Substitutions in a nanobody modelled against an AraC/XylS-type domain protein

The target was an HTH araC/xylS-type domain-containing protein from Prolixibacteraceae.

Target sequence: MNKLGIHDMTVELGKIEIMGELSEKKLQMFDAALRNAGLELIRDKKMQHIEKIKAAIYELVYLEDDLPKPNNSDYISKKVSLSYTYINTVFSEMLGTTIEKYIIEQRIERVKELLAYTELSLTDMAFKLHFSSVAHLSSQFKKLTGVNPSFYQKLRNRGKVKP

Starting nanobody, numbered sequentially along the chain: DVQLQASGGGSVQAGGSLRLSCVASQNSIGFAPMGWYRQVPGSQRERVALIARDYINYAGSVEGRFTISRDNAKNSIYLQMNNLKPEDSAVYYCRANAAKSYWGQGTQVTVSS

Backbone model:
Amino acid sequence: MNKLGIHDMTVELGKIEIMGELSEKKLQMFDAALRNAGLELIRDKKMQHIEKIKAAIYELVYLEDDLPKPNNSDYISKKVSLSYTYINTVFSEMLGTTIEKYIIEQRIERVKELLAYTELSLTDMAFKLHFSSVAHLSSQFKKLTGVNPSFYQKLRNRGKVKP
Amino acid sequence: DVQLQASGGGSVQAGGSLRLSCVASQNSIGFAPMGWYRQVPGSQRERVALIARDYINYAGSVEGRFTISRDNAKNSIYLQMNNLKPEDSAVYYCRANAAKSYWGQGTQVTVSS
Repeated sequence: MNKLGIHDMTVELGKIEIMGELSEKKLQMFDAALRNAGLELIRDKKMQHIEKIKAAIYELVYLEDDLPKPNNSDYISKKVSLSYTYINTVFSEMLGTTIEKYIIEQRIERVKELLAYTELSLTDMAFKLHFSSVAHLSSQFKKLTGVNPSFYQKLRNRGKVKP
Repeated sequence: DVQLQASGGGSVQAGGSLRLSCVASQNSIGFAPMGWYRQVPGSQRERVALIARDYINYAGSVEGRFTISRDNAKNSIYLQMNNLKPEDSAVYYCRANAAKSYWGQGTQVTVSS
């Protein structure tokens, strides 16, 4: 979308240049610099959107008892005031992962915390964090950490798998 | 079970500042998400601020004026409230989301015109 008048500003600056003589090469270099600045502004705005999307995902994962079982796409889209199609696109483009994968990753980080600081069963954790089953939770946990949840908890209890 | 003790409320003139504290009774909450909520009579509690391991968030109405912080060595969170307005008057509750939600007793904040 040709939007803010980087082209318009280039045309106007060509006239305004307005303040001194510019060769054709200097005008082309100036135009390229304006285009690069516009691209950098777009990238910065996309990263601002990414931070808002991450914030919404943290709320979904960490405030689960304040929310009914939410439609993730509707919640995130409403929270950040962007279409879910755009959100998926910018998240994949800027971070190289999907929103759904990122949500699961955050849920698994939450499972690690619950294993360390509570006596919740895996059944309770799967329910609390909206996994479809204990098997689903265990599979995702092993995929991301390399071990199943029970073994992970055993390692922490024995001494300090922590760096 | 975890007990949370909130303190630091009081009365202040508009434009003033207060600092709320919330102390957890045990280290069992670790890096559990914690936050401050407020409630005026006749309304639902609203989240004011949230702090988690890698994440802090504020309600739009307090952003830029309130700051949440965490001291894990003291099992505490704090809410620094600056430039207080009469609409900030409420009972403030702290919350920890560990095995379940644990809530502190409220502390009253009253901001007069």

All structures and binding changes were computed, and none was measured experimentally.

L50A, in CDR2 of the starting nanobody, increased predicted affinity. Both leucine and alanine packed against L63 in a target loop. With alanine, binder F31 gained packing on target E113 and T118, while binder Y37 and Y55 lost hydrogen bonds to target D66 and E59, respectively. The smaller side chain may have let the nanobody settle differently. This variant became the reference, the best design so far.

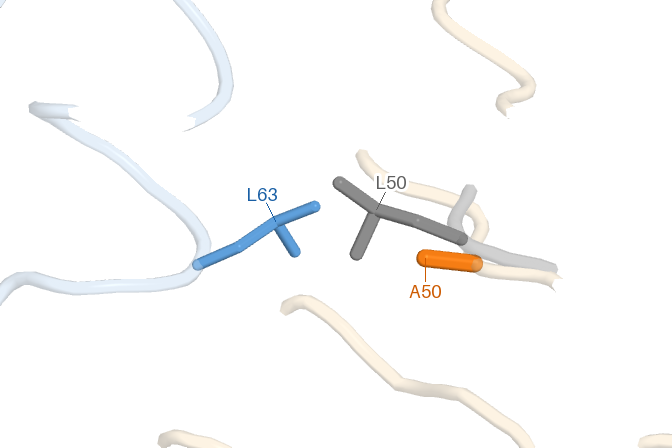
L50A beside target L63, with the old side chain in gray, the new one in orange and target residues in blue. The close-ups each come from a single predicted structure, whose polar contacts are dashed; the text counts only contacts that most of the models share.

Combining R95Y and S101A in CDR3 left predicted affinity about the same. R95 had formed a salt bridge with target D66 and a hydrogen bond to the L63 backbone; tyrosine instead packed on L63 and bonded to the E64 backbone. S101 had hydrogen-bonded to target D66, whereas alanine packed on D65. Gains and losses may have balanced, and neither substitution was kept.

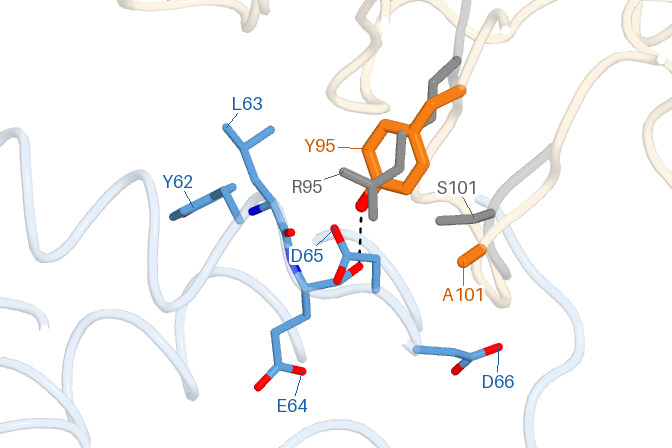
R95Y and S101A with target Y62, L63, E64, D65 and D66.

The CDR3 substitution A98K gave a far poorer predicted binder. The backbone of A98 had hydrogen-bonded to target K128, but lysine only grazed target R110, L114, Y117, T118 and K128, and binder F31 lost packing on target E113 and T118. A long, positive side chain probably fitted badly so close to two basic target residues.

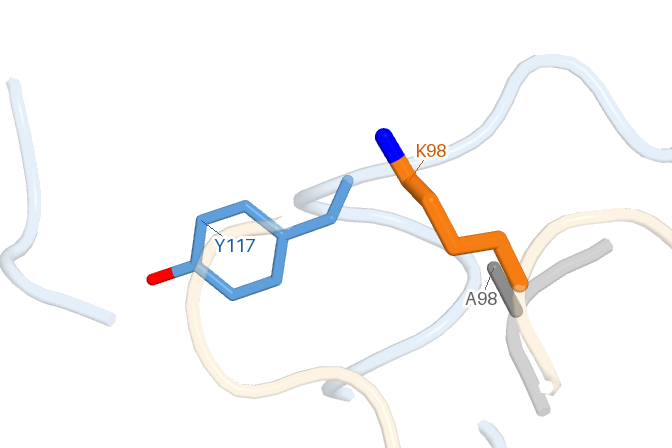
A98K with target Y117.

With R53I in CDR2, the modelled interaction became much weaker. R53 had packed against E113 in a target helix and formed a salt bridge with it. The isoleucine variant could not be placed reliably on the target, plausibly because a hydrocarbon side chain offered the carboxylate no partner.

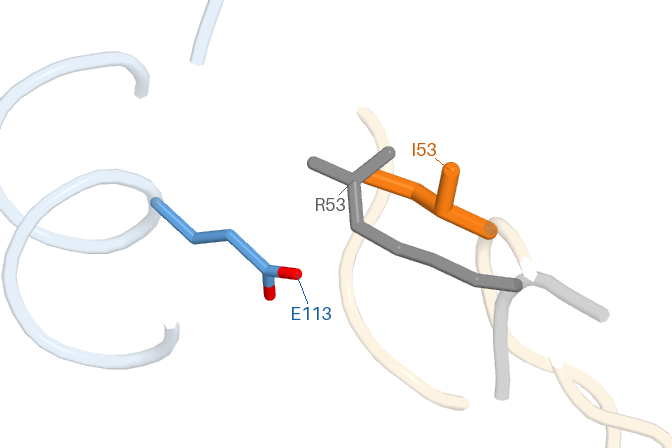
R53I with target E113.

R53V also sharply decreased predicted affinity and yielded no dependable pose. Valine, like isoleucine, is short, branched and uncharged, so the two results suggested that the reach and charge of arginine mattered opposite target E113. The reference retained R53.

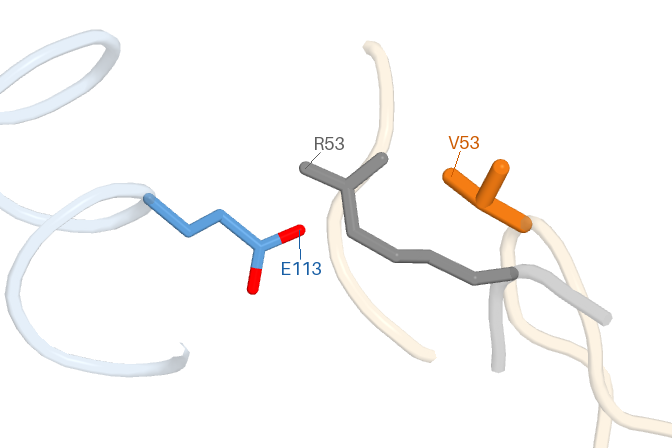
R53V with target E113.

K100R, in CDR3, made no appreciable difference to predicted affinity. Lysine and arginine each only brushed target D66 and K128, consistent with a peripheral position where either basic residue would serve. The substitution was not carried forward.

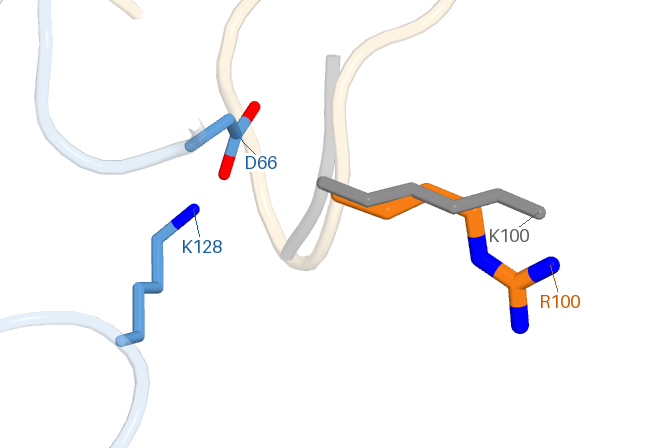
K100R with target D66 and K128.

The CDR2 pair A50L and R53K weakened the modelled interaction. The restored leucine still packed on target L63, but lysine made only marginal contact with target E113, where arginine had formed a salt bridge. Packing of binder F31 on target T118 and of binder A52 on target Y62 also disappeared. Because leucine had already been the less favorable residue at position 50, the cost of lysine itself could not be established.

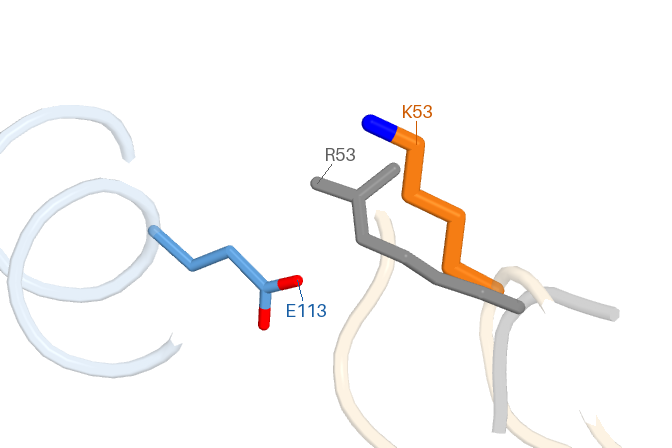
R53K with target E113.

Predicted affinity decreased with F31D in CDR1. The phenylalanine ring had lain against target E113, Y117 and T118, whereas aspartate scarcely reached E113. The likely causes were the loss of a broad packing surface and the placement of a negative charge near a glutamate.

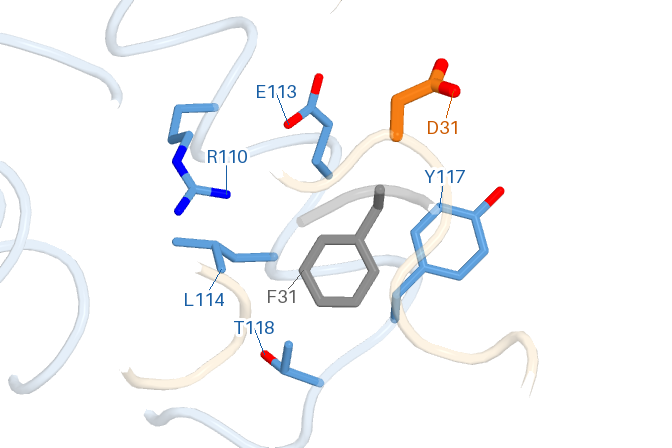
F31D with target R110, E113, L114, Y117 and T118.

S28G and F31Y, made together in CDR1, gave a better predicted binder. Neither serine nor glycine at position 28 had a persistent target contact. Tyrosine preserved the ring packing on target Y117 and T118, though not on E113. In the binder framework, Y37 gained packing and a hydrogen bond with target D65, and R47 shifted its salt bridge from target E64 to D65. A small repositioning may have helped, but neither substitution could be credited alone. Both entered the reference.

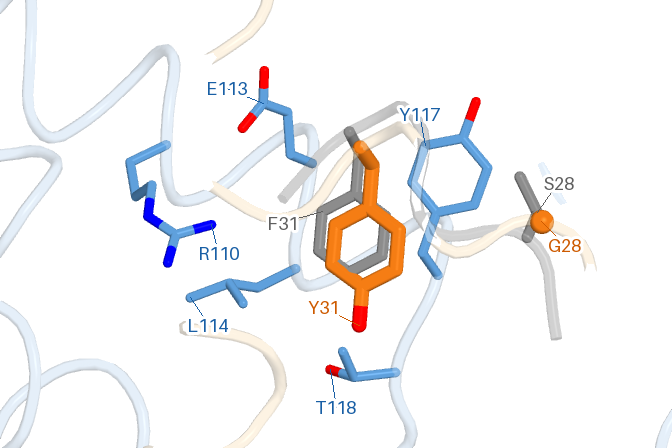
F31Y and S28G with target R110, E113, L114, Y117 and T118.

N97D in CDR3 decreased predicted affinity. N97 had hydrogen-bonded to target K128 and the Y62 backbone, and through its own backbone to target R110. Aspartate replaced these bonds with salt bridges to R110 and K128, while binder R95 lost its bond to the target L63 backbone. An amide can donate a hydrogen bond to a backbone carbonyl and a carboxylate cannot, which may have outweighed the new charge pairing.

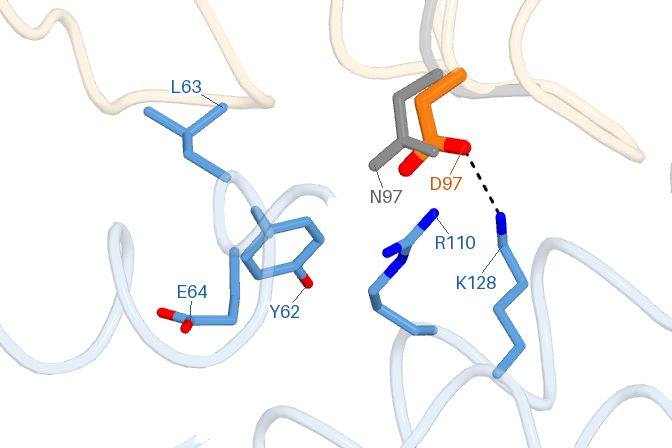
N97D with target Y62, L63, E64, R110 and K128.

The modelled interaction was far weaker when Y55L in CDR2 was combined with R95P in CDR3. Y55 had packed on A55 and Y58 in a target helix, while R95 had formed a salt bridge with target D65 and hydrogen bonds to the backbone of L63 and E64. The variant had no reliable pose. Leucine removed an aromatic face and proline may have distorted the base of CDR3, but their effects could not be separated.

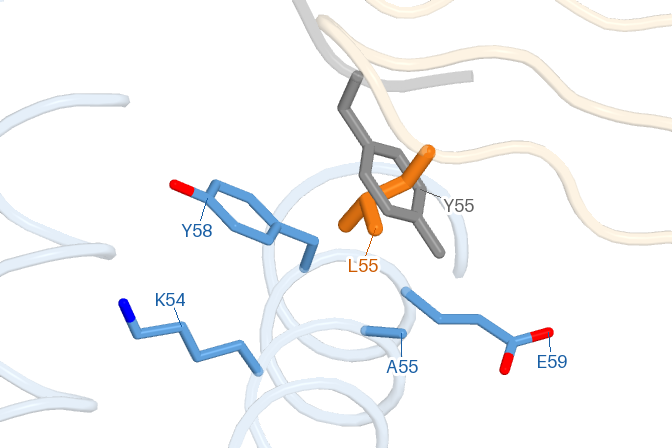
Y55L with target K54, A55, Y58 and E59.

R95H strengthened the modelled interaction. Histidine gave up the salt bridge and backbone bonds of arginine and simply packed on target D65. New framework contacts appeared farther along that target loop: binder Y37 and R45 packed on L67, and binder Q44 hydrogen-bonded to the P68 backbone. Binder R47 also no longer sat close to the like charge of target K79. The compact ring may have allowed the loop to lie closer against the framework. This variant became the reference.

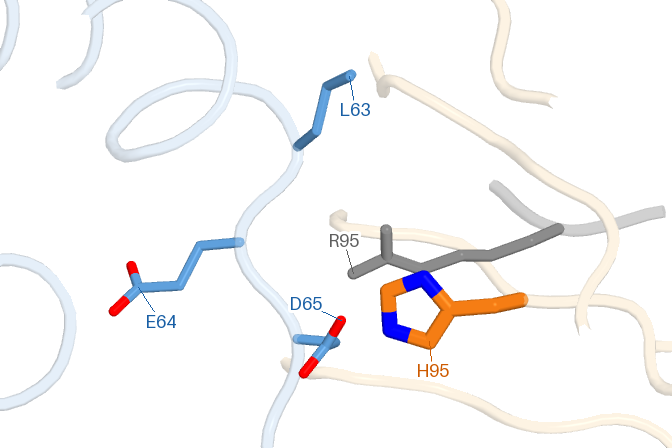
R95H with target L63, E64 and D65.

Y55Q, in CDR2, was a poorer predicted binder. In this reference, tyrosine packed on target Y58, E59 and L63 and hydrogen-bonded to E59; glutamine kept only the packing on Y58. Binder A52 and R53 gained hydrogen bonds to target Y58 and Y62, respectively, but these apparently did not make up for the ring and its hydroxyl.

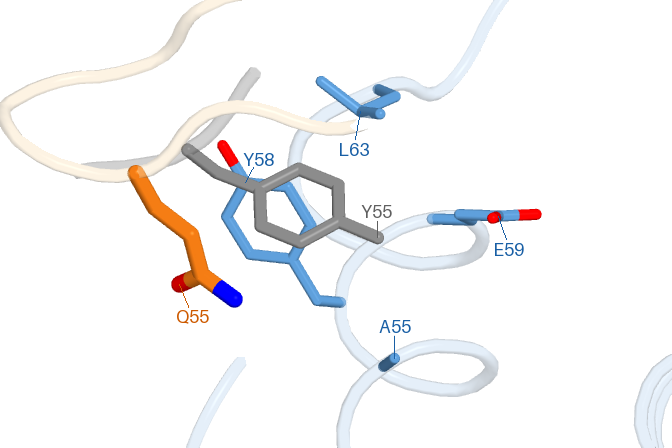
Y55Q with target A55, Y58, E59 and L63.

Predicted affinity fell steeply with N97L and A98L in CDR3, and no trustworthy pose emerged. In the reference, N97 bonded to target Y62, R110 and K128, and the A98 backbone also bonded to K128. Leucine lacked the amide at position 97 and added bulk at position 98. Either change could have been responsible, since both positions had already proved sensitive to single substitutions.

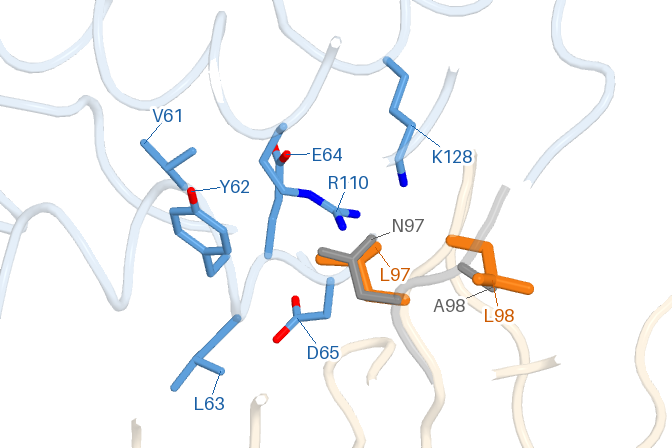
N97L and A98L laid onto the earlier design's pose, with target V61, Y62, L63, E64, D65, R110 and K128.

With Y31R in CDR1, the modelled interaction became weaker. Tyrosine had packed on target Y117 and T118, whereas arginine held no stable contact. Together with F31D, this suggested that the site favored an aromatic ring over a charge of either sign. The reference kept Y31.

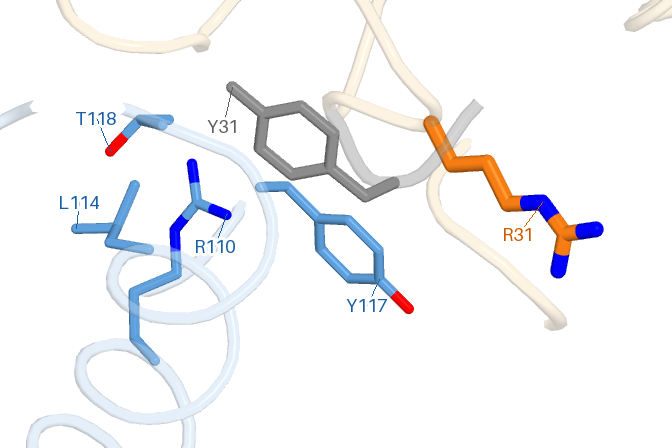
Y31R with target R110, L114, Y117 and T118.

The best design overall was the R95H variant, which also carried S28G, F31Y and L50A. It was a far better predicted binder than the starting nanobody, and its interface was modelled with confidence.

Final sequence: DVQLQASGGGSVQAGGSLRLSCVASQNGIGYAPMGWYRQVPGSQRERVAAIARDYINYAGSVEGRFTISRDNAKNSIYLQMNNLKPEDSAVYYCHANAAKSYWGQGTQVTVSS

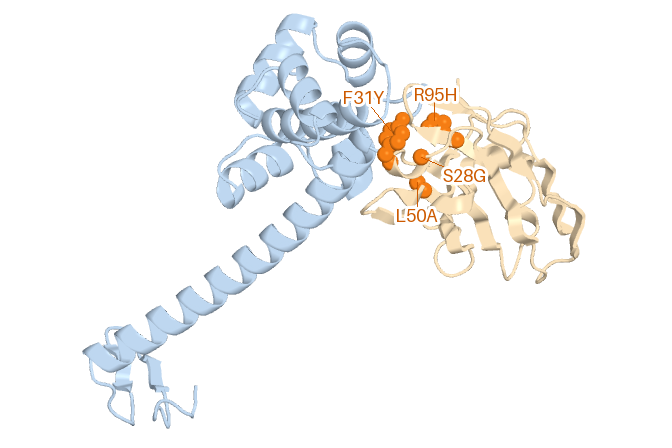
The final complex, with the target in pale blue, the nanobody in pale orange and side chains that differ from the start as orange spheres.

The predictions favored aromatic rings at two binder positions: 31, against target Y117 and T118, and 55, against target Y58, E59 and L63. They favored a small residue at position 50 beside target L63, and asparagine followed by alanine at 97 and 98, hydrogen-bonding to the site formed by target Y62, R110 and K128. Arginine was preferred at 53, where it had paired with target E113, although that contact was not among those of the final model.

Along the target loop from L63 to P68, the predictions favored histidine over arginine at binder position 95. Binder Y37, Q44, R45, R47, S101 and W103 supplied further packing and polar contacts there, though none was tested alone. The changes to avoid, according to the models, were a charge at 31, a branched hydrophobic residue at 53, loss of the ring at 55, an acid at 97 and a long basic side chain at 98.